Interviewer: What is the target, and where does the binder sit on it?

Designer: It is protease synthase and sporulation negative regulatory protein PAI 1, from Bacillales. An 80-residue minibinder lies against its N-terminal helix and neighbouring strands, with a long loop reaching further helices. All structures and effects here come from structure prediction, with no measurement of binding behind them.

Interviewer: The target sequence is: MDKAFSLKQVEKELLNPSSHFFFVYVNHEIAGYLKVNTGEAQSEEMGKDFIEIERIYIIRNYQKQGLGKYLLNKGEEIALEHNKRKIWLGVWEKNEQAISFYKKMGFVQSGAHSFFMGDEEQTDIIMTKRLQ

The binder starts as: MTVFERIEEFARENPEVFRELVDLLKRKPGFLEPVRFAQRPDGELDPFLAASEDFDPEDPEDVVAAFLLYLAEYVQREEQ

The two are predicted to dock like this:
Amino acid sequence: MDKAFSLKQVEKELLNPSSHFFFVYVNHEIAGYLKVNTGEAQSEEMGKDFIEIERIYIIRNYQKQGLGKYLLNKGEEIALEHNKRKIWLGVWEKNEQAISFYKKMGFVQSGAHSFFMGDEEQTDIIMTKRLQ
Amino acid sequence: MTVFERIEEFARENPEVFRELVDLLKRKPGFLEPVRFAQRPDGELDPFLAASEDFDPEDPEDVVAAFLLYLAEYVQREEQ
């Protein structure tokens, strides 16, 4: 893997003012982070009333402690701070555990996006939640 | 070699570039927000929210995520 490519991507993400990062710490150790996107930083054309949860990442030692729910709730707080009324994410259609988790958190399936990984077609479903 | 070992090697070999990324991260608003947990014994599953030890070094998104986590850890330790 080309180290220069990964470095350029990290720099690009950090410089984008419409991408927002929040790192969570447990006992002074980094435990994960949340990346959300507004406006043109969104990975799909969902519109200006949306905020995207692009990435929730939790280090294995801190999994199963409610950090996923916490970071998702943080994403909703950020959405409200930016006057966004809708939040969305993509999830692989076969990831039944994640889909069940997001449904439990109030998301509903509202669309799908297909792409190719090599010669295999893959489908992500788009899940959305209306915030009030 | 793990993705984190690759990142450590990069930082040793490219100290000035690594410093630039650290400084850039320090300037993002809200990035060092501490969370205090009581431990929760219920074991509720955090599905597919990723694990650093399950990193796919062939997945660019996993590599970027690992790099960001490493930078955030570095910044936290440096400021203490």

What does the first trial, L68F, do?

Designer: It is predicted to boost binding greatly. In the binder's third helix, Leu68 rests against the target's Leu14, Phe21, Phe23 and Tyr33. Phenylalanine keeps these and also reaches Val10 and Glu13, so its broad ring probably fills this aromatic pocket better. This becomes the running best.

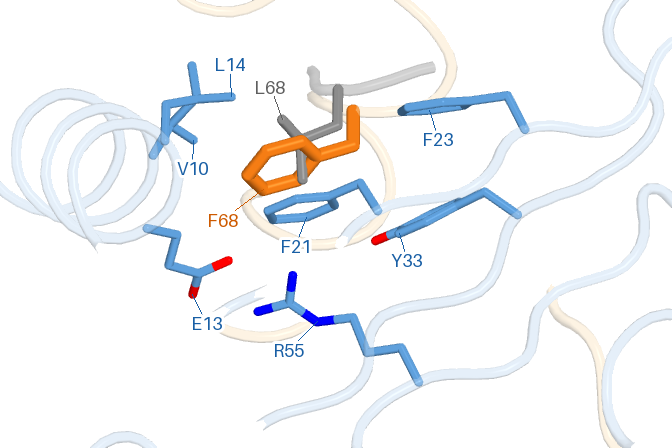
L68F, with the old side chain gray, the new one orange and target residues, including Leu14, Phe21, Phe23 and Tyr33, blue. The close-ups each come from a single predicted structure, whose polar contacts are dashed; only those that persist from model to model count as bonds in the text.

Interviewer: What about adding E9A+E33Y+F37E?

Designer: Predicted binding holds level, so the mutations are dropped. Ala9, in the first helix, loses a glancing contact with target Lys3. In the loop, Tyr33 finds target Phe22 and Ile78, while position 37 trades packing on target Val26 and Leu67 for hydrogen bonds to the backbone of Asn27 and His28. Gains and losses may cancel.

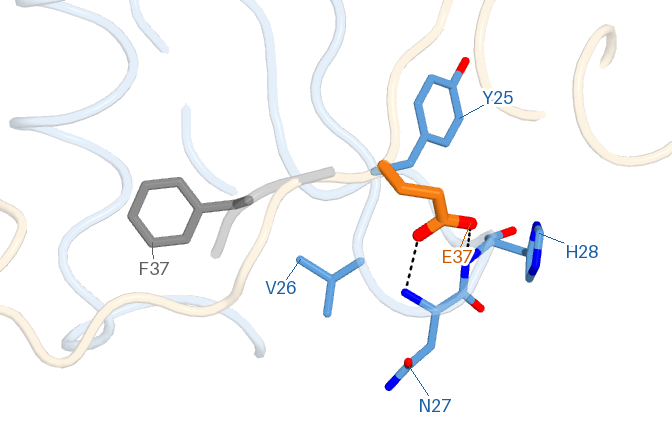
F37E near target Val26, Asn27 and His28, with the old binder laid onto the new pose.

Interviewer: And V17T?

Designer: It makes no real difference to predicted binding and is not kept. Both side chains touch target Leu7 from the second helix, plausibly because threonine shares valine's branched shape.

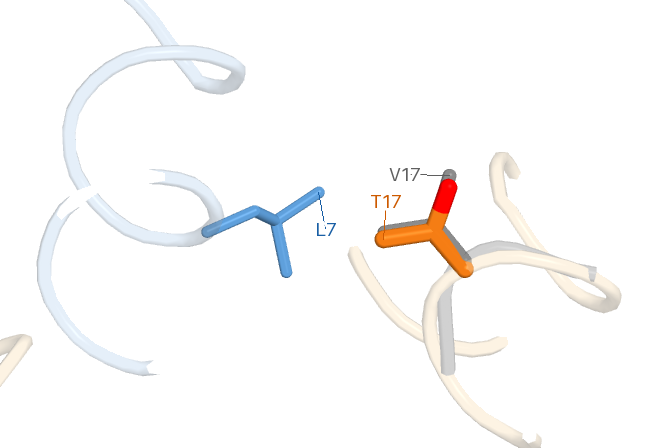
V17T beside target Leu7.

Interviewer: How does F68M fare?

Designer: It is predicted to diminish binding sharply. Methionine reaches most of the same pocket but misses target Phe23. A flexible chain seems a poor substitute for a flat ring among aromatic neighbours, and the binder keeps Phe68.

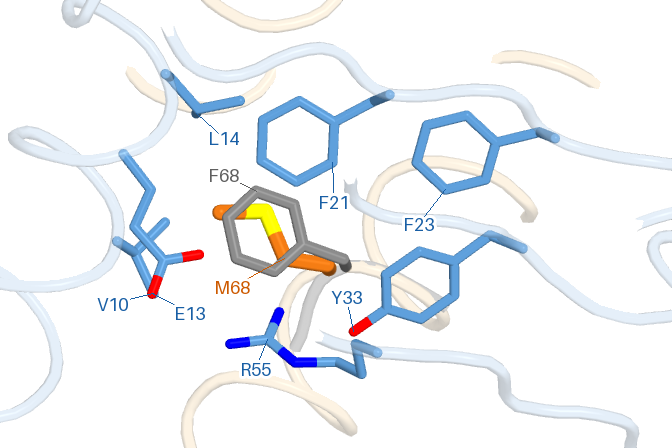
F68M among target Leu14, Phe21, Phe23 and Tyr33.

Interviewer: What happens with E20D+F68Y+L69F?

Designer: Predicted binding diminishes greatly. In the second helix, Asp20 no longer sits near the like charge of target Glu11. Binder Tyr68 hydrogen-bonds to target Glu13, and binder Phe69 spreads beyond target Gly32 and Tyr33 to Ile30, Ala31, Tyr57 and Ile59. These apparent gains do not explain the drop, and this trial cannot separate the mutations.

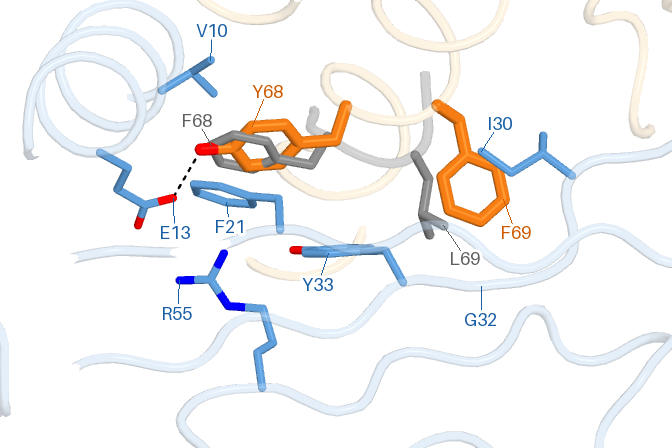
F68Y+L69F with target Glu13, Phe21, Ile30 and Tyr33.

Interviewer: What does L45A do?

Designer: Binding is expected to stay about the same, and the running best stands. The loop's Leu45 has no steady partner there, while alanine touches target Lys64. A large side chain appears unnecessary.

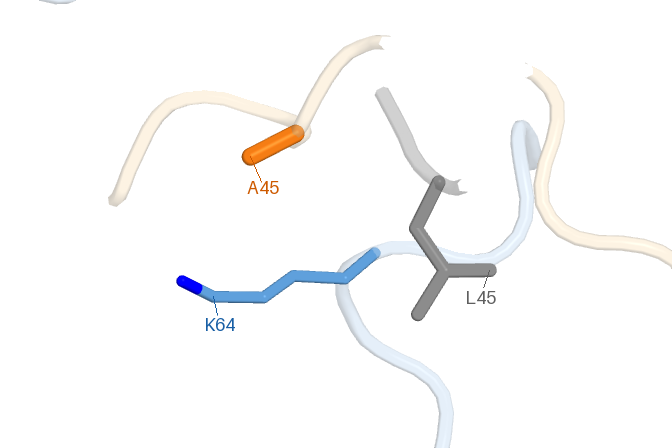
L45A beside target Lys64, with the old binder laid onto the new pose.

Interviewer: And K28N+P29W+V64Y?

Designer: Together they are predicted to diminish binding severely, and the binder can no longer be placed reliably. In the running best, the loop's Lys28 hydrogen-bonds to the target backbone at Leu14, Asn16 and Ser19, and neighbouring Pro29 has no stable contact. Val64, in the third helix, fits against target Ser6, Gln9 and Val10. Lost reach at 28 or crowding at 64 could be responsible.

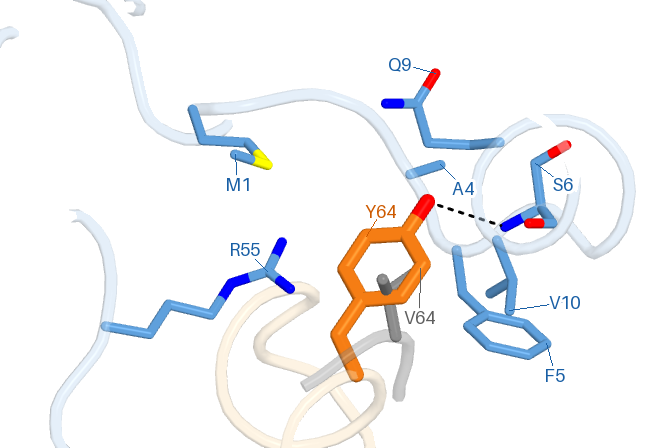
V64Y with target Phe5, Ser6, Gln9 and Val10.

Interviewer: How about K28N+L45V+V64E?

Designer: This set also diminishes predicted binding greatly and leaves the pose uncertain. Position 45 has no steady contact to lose, but binder Glu64 puts a charge where valine meets the target helix. Since this trial and the previous one share K28N, neither isolates position 64.

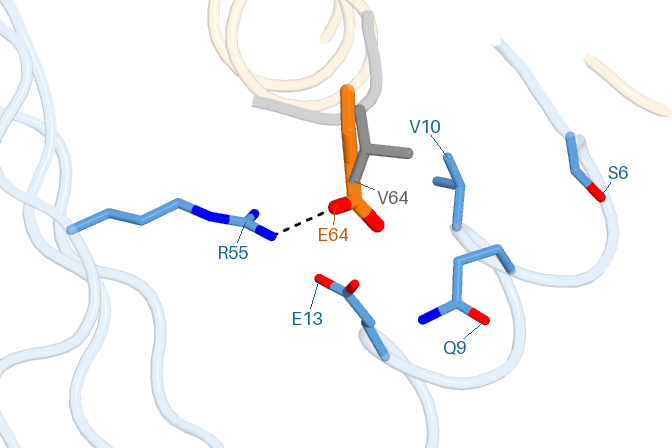
V64E with target Ser6, Gln9, Val10 and Glu13.

Interviewer: What comes of E33I?

Designer: The prediction is essentially unchanged, so glutamate stays. It has no steady partner in the running best, and isoleucine only grazes target Phe22, probably burying too little surface to matter.

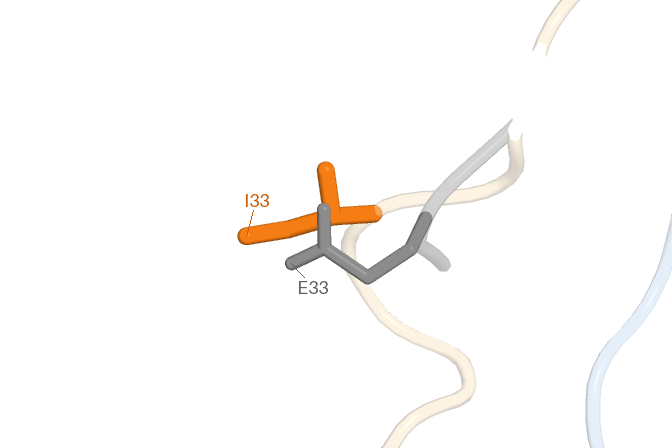
E33I, with no target residue close enough to be drawn.

Interviewer: And L49V+P60L+A65Q?

Designer: They are predicted to diminish binding substantially. The loop's Leu49 lies against target Gly68 and Phe101, whereas the shorter valine merely brushes Gln63. In the third helix, Leu60 adds target Met1 and Ser6, and Gln65 adds target Arg55. The lost hydrophobic packing may outweigh these additions, though either larger residue could also fit badly.

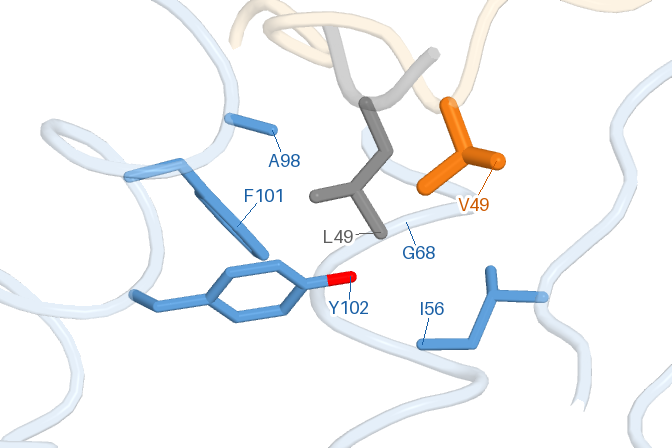
L49V with target Ile56, Gly68, Phe101 and Tyr102.

Interviewer: What is the effect of L24I?

Designer: Modelled binding diminishes steeply. Both isomers touch target Leu14 and Leu15 from the second helix. Nearby, binder Leu25 loses target Leu14 while binder Leu21 gains it, so the contacts hardly explain the size of the effect. Branching closer to the backbone may alter how the helix sits.

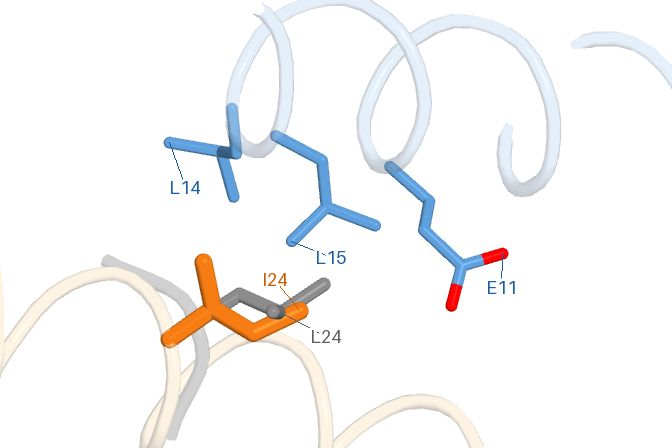
L24I beside target Glu11, Leu14 and Leu15.

Interviewer: What about F68K?

Designer: It is predicted to diminish binding drastically, with no dependable pose. Lysine removes the ring and would bring a charge into a largely hydrophobic pocket, a cost that nearby target Glu13 apparently cannot offset.

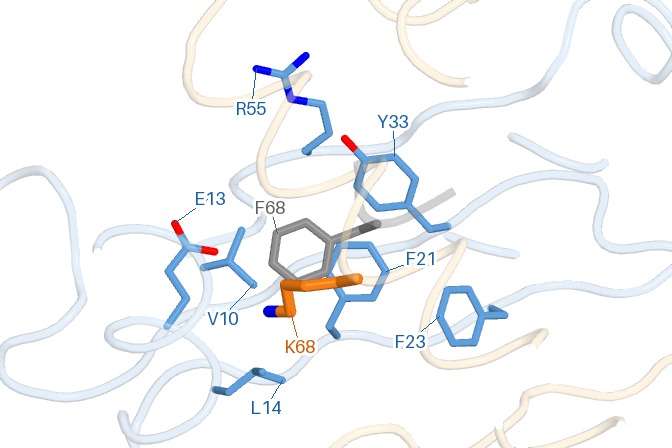
F68K with target Glu13, Leu14, Phe21 and Phe23.

Interviewer: And F68Y alone?

Designer: That too greatly diminishes predicted binding. Tyrosine keeps all of phenylalanine's partners and adds a hydrogen bond to target Glu13, while binder Leu21 and Glu53 lose contacts. The hydroxyl may cost more to bury or accommodate than its bond returns. This mutation could be enough to account for the result of E20D+F68Y+L69F.

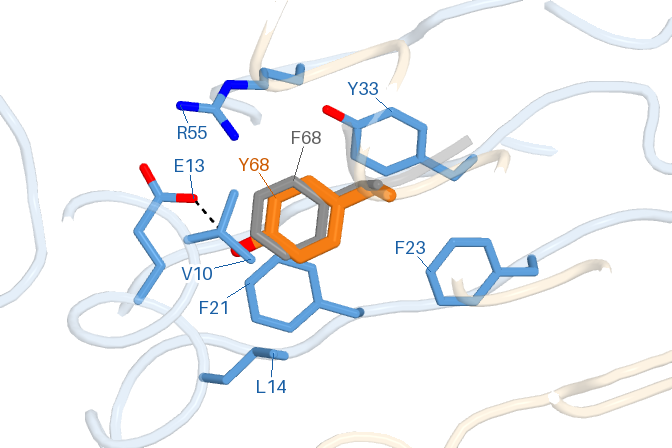
F68Y among target Val10, Glu13, Phe21 and Tyr33.

Interviewer: How does E33V+D54E+L69E turn out?

Designer: Binding is predicted to diminish heavily, and no trustworthy pose emerges. In the running best, binder Glu33 has no firm partner, Asp54 forms a salt bridge with target Arg60, and Leu69 covers target Gly32 and Tyr33. Burying a carboxylate at 69 is a plausible cause, though it is not tested alone.

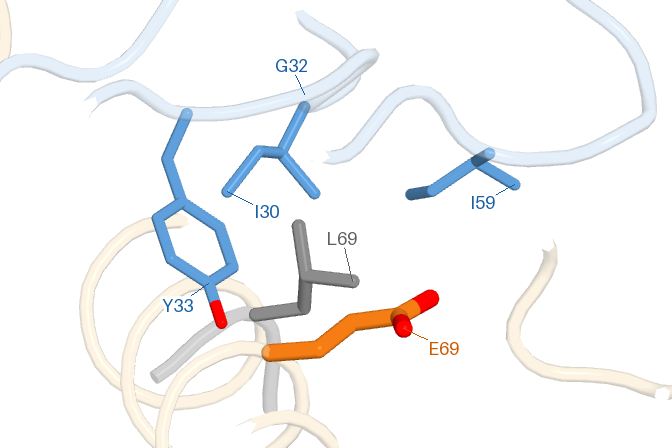
L69E with target Ile30, Gly32, Tyr33 and Ile59.

Interviewer: What of L45R+A51S+A72G?

Designer: Expected binding scarcely moves, and none is kept. In the loop, Arg45 gains a hydrogen bond to the backbone of target Lys64, and Ser51 exchanges packing on target Tyr57 and Ile58 for a bond to Arg60's backbone. In the third helix, Gly72 gives up alanine's contact with target Phe23 and Ile30. New polar contacts may balance lost packing.

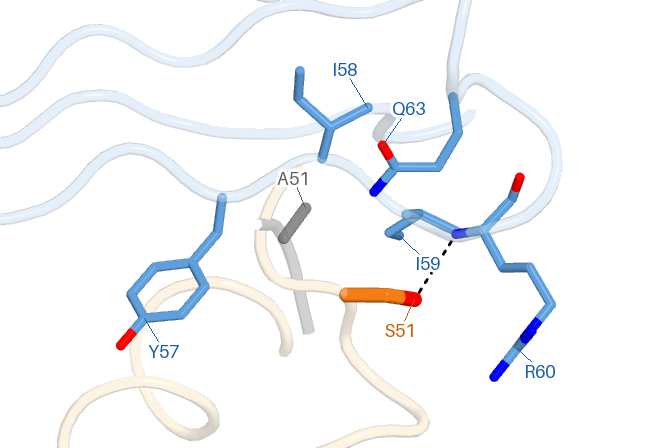
A51S near target Tyr57, Ile58 and Arg60.

Interviewer: And L24Y+D54Y+Q76Y?

Designer: The combination is predicted to diminish binding strongly. Binder Tyr24 still meets target Leu14 and Leu15, Tyr54 replaces the salt bridge to target Arg60 with a hydrogen bond and packing, and Tyr76, in the third helix, adds a hydrogen bond to target His28. The lost charge pair or the bulk at 24 might be the cause.

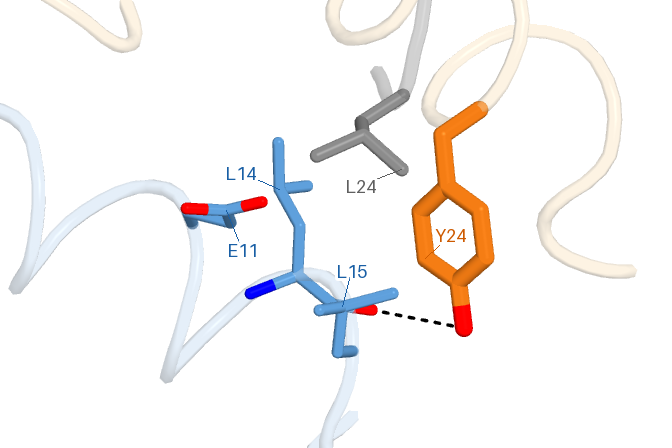
L24Y beside target Glu11, Leu14 and Leu15.

Interviewer: What does F10L+L25F+G30V do?

Designer: It is predicted to boost binding and becomes the running best. The loop's Gly30 only skims target Phe21, while valine settles against Phe21 and Phe23. In the second helix, Phe25 keeps leucine's partners, target Leu14 and Phe23. In the first, Leu10 retains target Lys3 but releases Leu7. Fuller coverage of the aromatic patch is a reasonable explanation, but no single mutation can take the credit.

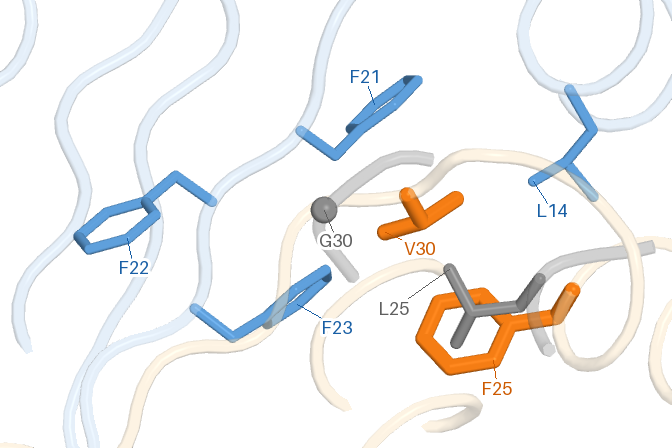
L25F+G30V with target Leu14, Phe21, Phe22 and Phe23.

Interviewer: Which design is best overall?

Designer: The one carrying F10L+L25F+G30V+L68F. It is predicted to bind far better than the start, with a confidently modelled interface. Its sequence is: MTVFERIEELARENPEVFRELVDLFKRKPVFLEPVRFAQRPDGELDPFLAASEDFDPEDPEDVVAAFFLYLAEYVQREEQ

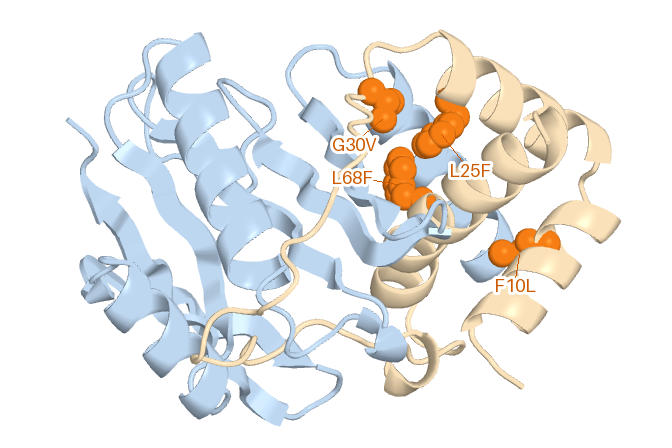
The whole final complex, with the target pale blue, the binder pale orange and the side chains of F10L+L25F+G30V+L68F as orange spheres.

Interviewer: So what does this target want from a binder?

Designer: The predictions favor close nonpolar packing on the target's Val10, Leu14, Phe21, Phe23 and Tyr33. The clearest preferences in the binder are phenylalanine at 68, over leucine, methionine, tyrosine and lysine, and leucine over isoleucine at 24. Binder Phe25 and Val30 are favored as part of a set with Leu10.

On weaker evidence from combined mutations, they favor keeping the binder's Lys28 for backbone hydrogen bonds, Asp54 for pairing with target Arg60, and Leu49, Val64 and Leu69 for hydrophobic contact. Binder positions 17, 33 and 45 look tolerant. They argue against putting charges or hydroxyls into the hydrophobic pocket, and against assuming that an extra hydrogen bond or a larger side chain means a better fit.